# Shaping a minibinder against a Rubellimicrobium glyoxalase-related protein

The target is a glyoxalase-related protein from Rubellimicrobium, or possibly one domain of it. Its binding site spans several strands and their neighboring loops, mixing hydrophobic side chains, charged groups and exposed backbone.

Target sequence: MIRLTDVGTTMTSHETARSREVLKTEARIWREQCQARGEPVTHGAALEAVARRHGFRDWNAACGLLPERDPAPLASGERVAGTYLGHPFEGVLVAATPLGAGQSRVTVLFDAPVNVTAGSPYAHLRQRVTATLDEDGTSPARTGNGEPHMRLRRA

Starting binder, 90 residues: QTYRYANLSEDDLDLHMENAREIYSIGQERLADADSPAARRRARERFRLNAPSIDKLLAIVLDQSPDAALRDEARRLRRAVRRTLRRLAA

The binder's helix 1 lies across target Val92, Val94, Leu109 and Arg128, while helix 2 meets target Gly77, Glu78, Arg79 and Asp111. Every structure and change in binding here is computed, not measured. Each mutant is built from the current lead, the best design so far, and compared with it. Mutations are always in the binder.

## The two helices and their charged partners

My read on glutamine in place of Arg46 is a probable gain in predicted affinity. This helix 2 position gives up a salt bridge with target Glu78, but still rests against that residue and adds a hydrogen bond to the backbone of target Arg79. A neutral amide may suit this strand better than a charge does. The mutant becomes the lead.

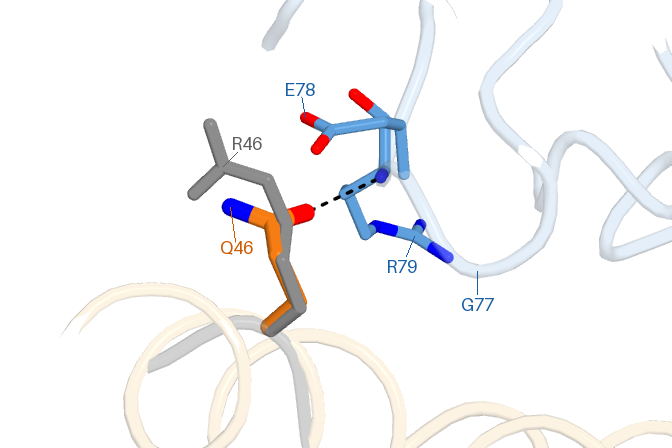
Glutamine in place of Arg46 near target Gly77, Glu78 and Arg79, with the old binder laid onto the new pose (old side chain gray, new one orange, target residues blue). Each close-up shows one of several predicted models, with close polar atoms joined by dashes; the text goes by what most predictions agree on, which may be fewer bonds.

With lysine in place of Glu22 and methionine in place of Leu49, the modelled interaction suffers badly. Glu22 had touched target Val94 and paired with target Arg128, while Leu49 lay against target Arg79. The mutant has no reliable pose. Repulsion between lysine and arginine is a plausible cause, though methionine may contribute.

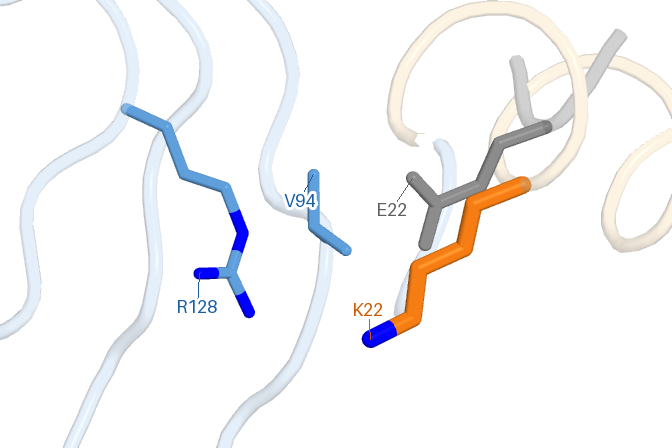
Lysine in place of Glu22, with target Val94 and Arg128.

The predicted affinity conferred by threonine in place of Leu15 and lysine in place of Leu57 exceeds that of the current lead. Thr15 only brushes target Gln127, as Leu57 did. Lys57, however, reaches target Leu109 and hydrogen-bonds to the backbone of target Phe110 and Asp111. Binder Asn19 gains hydrogen bonds, while Arg30 and Ser53 each lose one. Lysine looks like the main contributor, but the pair is not separated, and both carry forward.

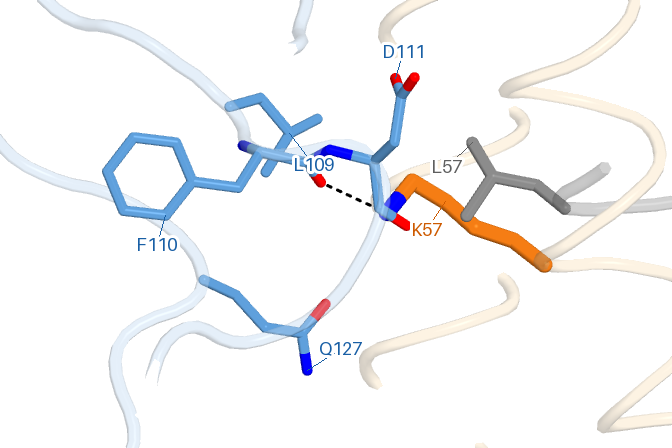
Lysine in place of Leu57, with target Leu109, Phe110, Asp111 and Gln127.

For arginine in place of Gln46 together with leucine in place of Lys57, computed binding is lower. These reversions restore position 46's salt bridge with target Glu78 but remove both positions' backbone hydrogen bonds. Binder Arg30 and Arg42 also lose salt bridges to Glu78. The lead keeps glutamine and lysine.

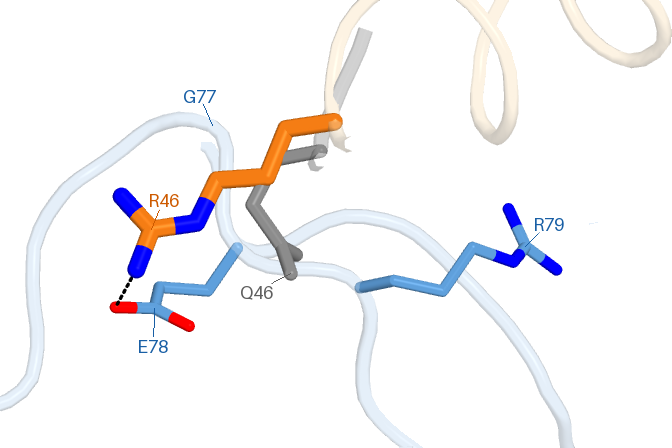
Arginine in place of Gln46, with target Gly77, Glu78 and Arg79.

## Helix 2 along the target's backbone

If aspartate is introduced in place of Asn50, the predicted verdict is severe impairment. Asn50 hydrogen-bonds to the backbone of target Gly77 and sits against target Val92, whereas the mutant finds no dependable placement. Aspartate is nearly the same shape, so the likely problem is losing a hydrogen-bond donor and putting a charge beside valine.

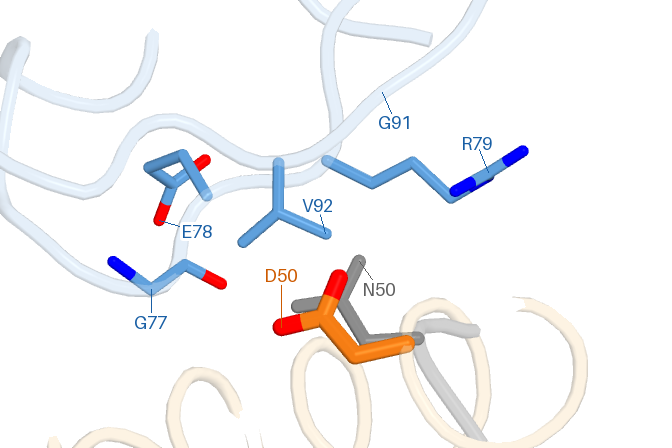
Aspartate in place of Asn50, laid onto the earlier design's pose near target Gly77, Glu78, Arg79 and Val92.

For the binder carrying alanine in place of His16 and lysine in place of Leu49, modelled association is favored over the current lead. The local contacts change little: position 16 still grazes target Gln127, and position 49 still lies against target Arg79. Elsewhere, binder Tyr5 meets target Ala112, and the backbone of binder Asp12 bonds to Gln127, while some other polar contacts disappear. The gain may reflect a small shift in how the binder sits. Both mutations join the lead.

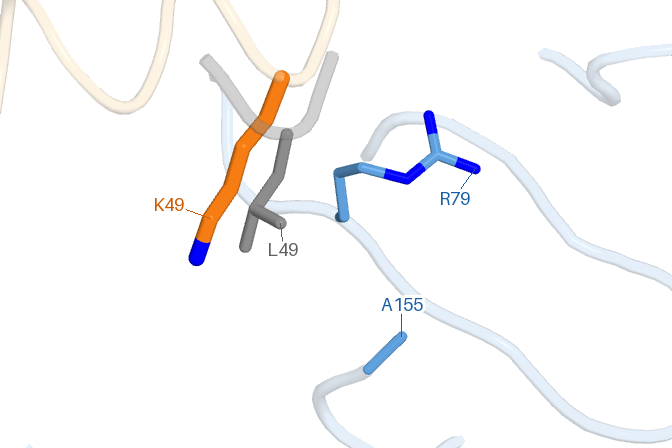
Lysine in place of Leu49, with target Arg79 and Ala155.

I read tyrosine in place of Asn50 as a large loss in predicted affinity. No trustworthy pose remains. The ring is probably too big for the space between target Gly77 and Val92 that asparagine occupies.

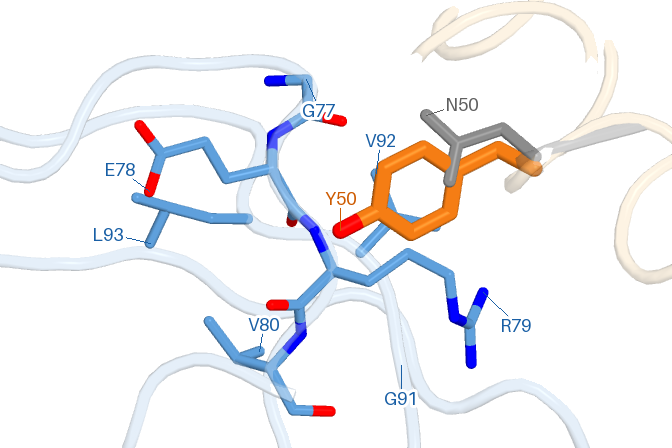
Tyrosine in place of Asn50, laid onto the earlier design's pose near target Gly77, Arg79, Val92 and Leu93.

The computed interaction between the target and the mutant with asparagine in place of Lys57 suffers greatly. The hydrogen bonds to the backbone of target Phe110 and Asp111 vanish, as do those from binder Asp12 and Asn19 to target Gln127 and Arg128. Asparagine can donate hydrogen bonds but is presumably too short here. Leucine also failed to make those backbone bonds, suggesting that both reach and a donor matter.

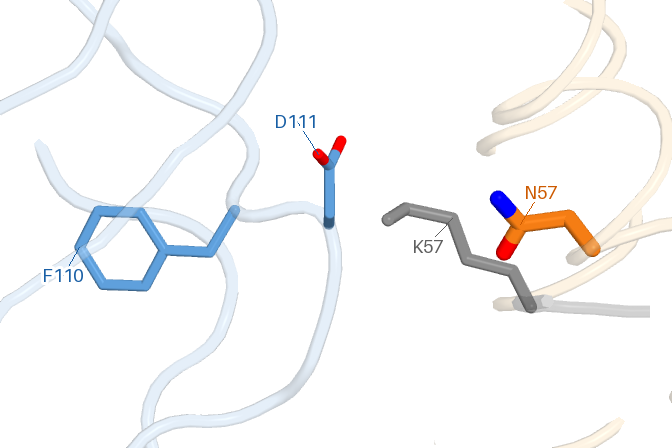
Asparagine in place of Lys57, with target Phe110 and Asp111.

With valine in place of Ala16 and methionine in place of Lys49, expected affinity trails far behind the current lead. The old residues touched target Gln127 lightly and target Arg79 more fully, and the mutant cannot be placed with confidence. Those modest contacts do not explain so large a drop. Methionine at 49 has now appeared in two such mutants, but never alone.

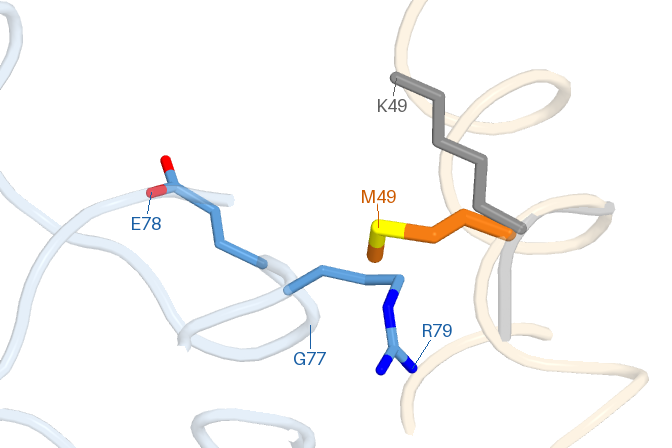
Methionine in place of Lys49, laid onto the earlier design's pose near target Gly77, Glu78 and Arg79.

## Around target Leu109, Arg128 and Arg79

For phenylalanine in place of Asn19, predicted binding is much lower. In helix 1, Asn19 touches target Leu109 and hydrogen-bonds to target Arg128. The ring contacts both, plus target Gln127, but cannot make that bond, and binder Tyr5 loses touch with target Ala112. Broader contact apparently does not replace a well-placed polar group.

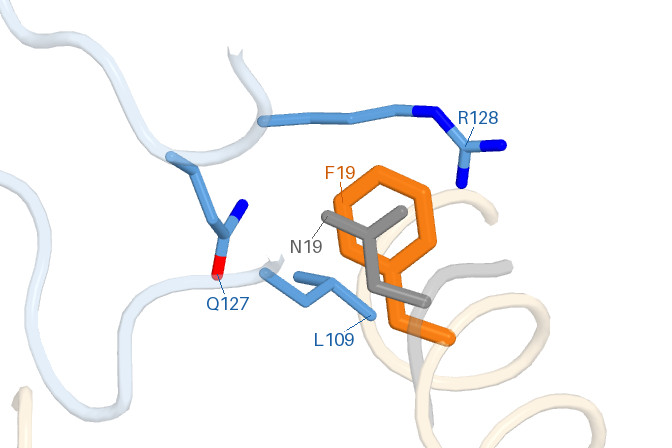
Phenylalanine in place of Asn19, with target Leu109, Gln127 and Arg128.

With leucine in place of Ile23, aspartate in place of Lys49 and serine in place of Lys56, the computed verdict is essentially no change. Leu23 keeps target Val92 but loses Leu109, Asp49 only skims target Arg79, and position 56 stays marginal to target Asp111. Meanwhile, binder Leu8 reaches target Leu125, and binder Asn50 bonds to Arg79. Gains and losses may cancel, and the lead is unchanged.

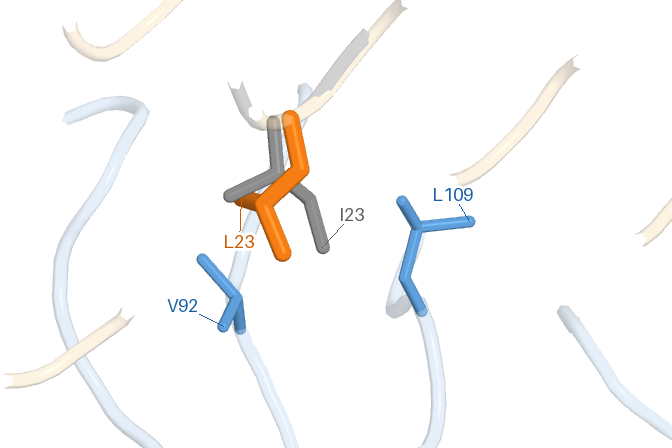
Leucine in place of Ile23, with target Val92 and Leu109.

For the binder carrying aspartate in place of Glu22 and arginine in place of Gln46, modelled association is strongly disfavored. Asp22 keeps the salt bridge with target Arg128 but, one carbon shorter, misses target Val94. Arg46 pairs with target Glu78 and gives up glutamine's backbone bond, which in this lead goes to target Gly77. Either mutation could be responsible, and having both salt bridges is evidently not enough.

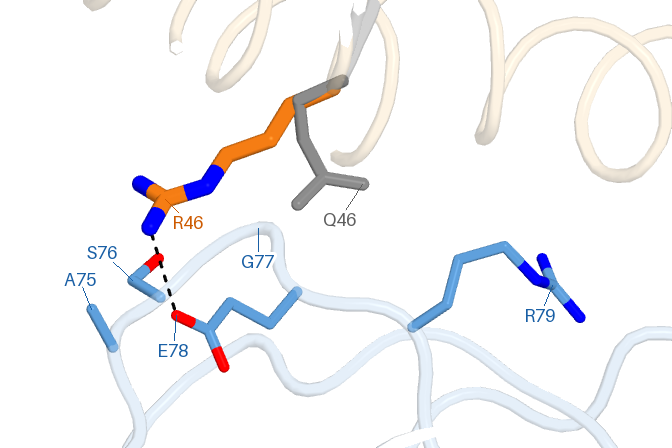
Arginine in place of Gln46, with target Ser76, Gly77, Glu78 and Arg79.

Histidine in place of Lys49 probably makes no real difference to predicted affinity. It leans on target Arg79 as lysine does. Binder Leu8 and Lys56 pick up contacts with target Leu125 and Ala112 without a clear benefit, so Lys49 stays.

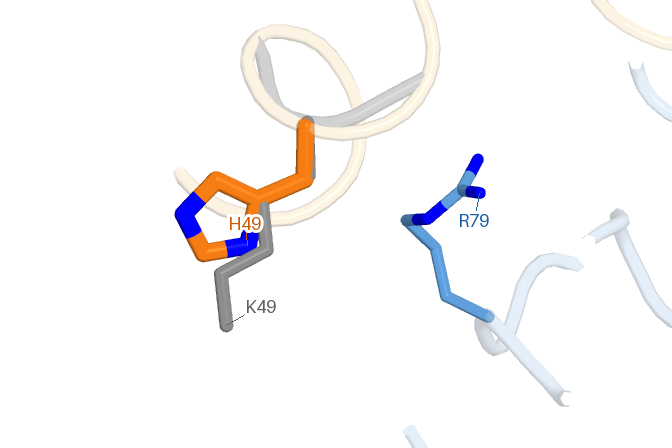
Histidine in place of Lys49, with target Arg79.

## The N-terminal loop and the central strands

With asparagine in place of Tyr3, proline in place of Ala6 and histidine in place of Arg30, the modelled interaction benefits. Position 3 has no stable contact before or after. Pro6 settles against target Leu125, which alanine only grazed, while His30 gives up arginine's hydrogen bond to the backbone of target Ser76. Proline may add hydrophobic contact and stiffen the loop, but its contribution is not isolated. All three enter the lead.

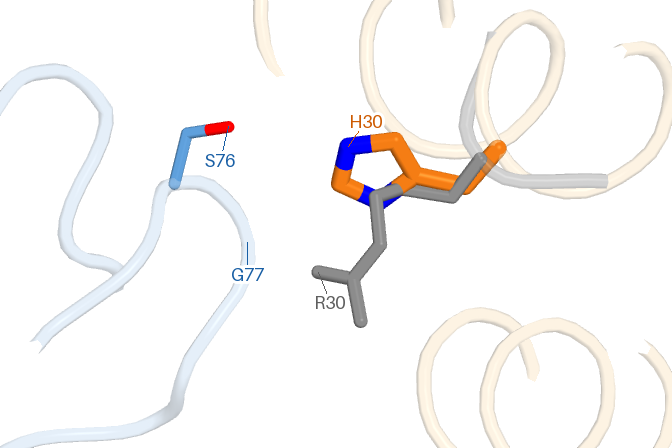
Histidine in place of Arg30, with target Ser76 and Gly77.

The predicted affinity conferred by glutamine in place of Asn19 and threonine in place of Asn50 falls far below that of the current lead. Gln19 still touches target Leu109, and Thr50 still touches target Val92, but the hydrogen bonds to target Arg128 and Gly77 are gone. New contacts elsewhere do not compensate. Both replacements are polar, which suggests that exact geometry matters at one or both positions.

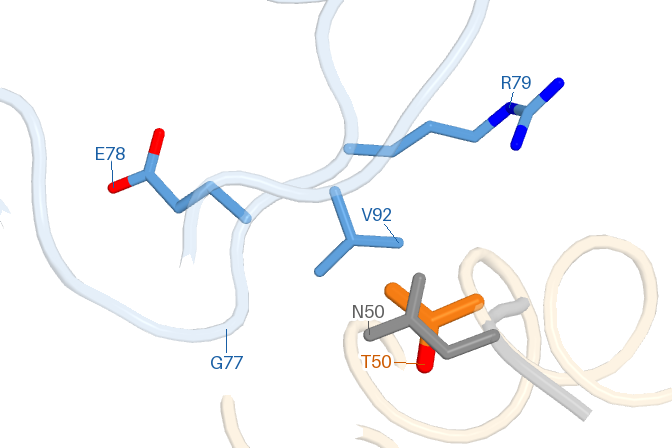
Threonine in place of Asn50, with target Gly77, Glu78, Arg79 and Val92.

For phenylalanine in place of Asn50, computed binding is far lower, with no credible pose. The ring might seem a good partner for target Val92, but it cannot hydrogen-bond to target Gly77 and, like tyrosine, probably crowds the site.

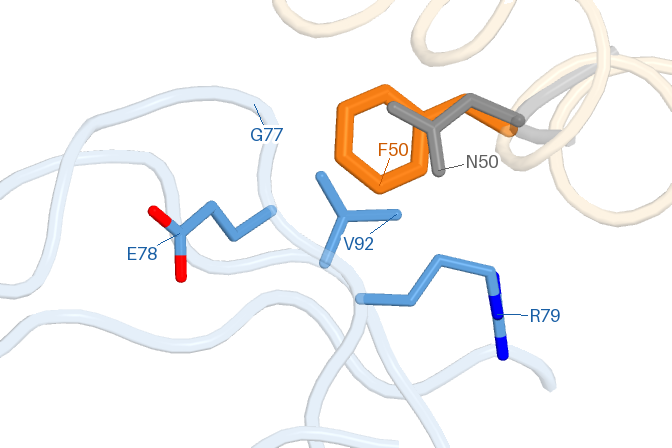
Phenylalanine in place of Asn50, laid onto the earlier design's pose near target Gly77, Glu78, Arg79 and Val92.

If proline is introduced in place of Glu22, the predicted result is impairment. It loses both target Val94 and the salt bridge with target Arg128, and only brushes target Leu109. Binder Asn19 also loses its bond to Arg128, perhaps because proline distorts helix 1.

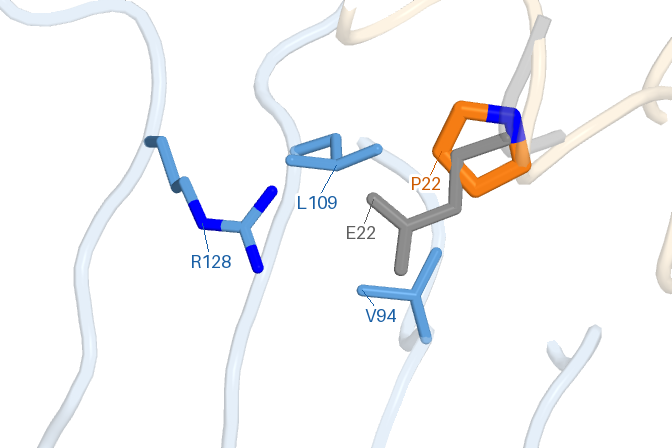
Proline in place of Glu22, with target Val94, Leu109 and Arg128.

## What the target wants from a binder

The best design overall carries Asn3, Pro6, Thr15, Ala16, His30, Gln46, Lys49 and Lys57. It is predicted to bind far better than the starting binder, with a confidently modelled interface.

Final sequence: QTNRYPNLSEDDLDTAMENAREIYSIGQEHLADADSPAARRRAREQFRKNAPSIDKKLAIVLDQSPDAALRDEARRLRRAVRRTLRRLAA

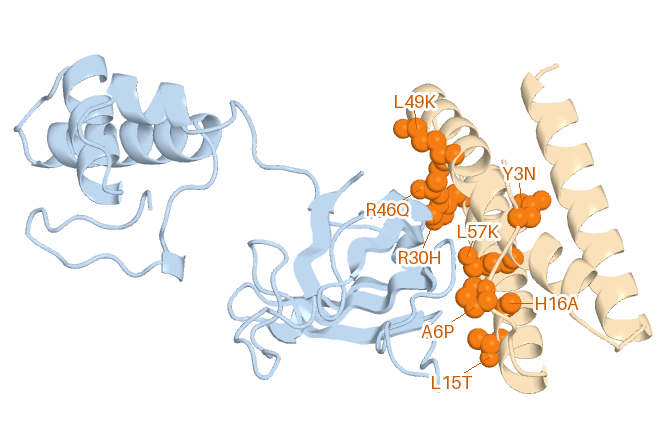
The whole final complex, with the target pale blue, the binder pale orange and side chains that differ from the start as orange spheres.

On helix 2, the predictions favor hydrogen-bond donors that reach the target's backbone: a compact asparagine at 50 and a glutamine at 46 for target Gly77, and a long lysine at 57 for target Phe110. On helix 1, they favor asparagine at 19 and glutamate at 22, both engaging target Arg128 while touching hydrophobic neighbors.

Nonpolar contacts surround these bonds. Binder Ile23 and Ile26 cover target Val92, Leu109 and Val94, while loop residues Tyr5, Pro6 and Leu8 meet target Ala112, Pro113 and Leu125. Position 49 appears more permissive, accepting lysine or histidine about equally.

The predictions argue against aromatic rings at 19 or 50, aspartate at 50, asparagine at 57 and proline at 22. Lysine or aspartate at 22 and methionine at 49 also warrant caution, although each was tested only alongside another mutation.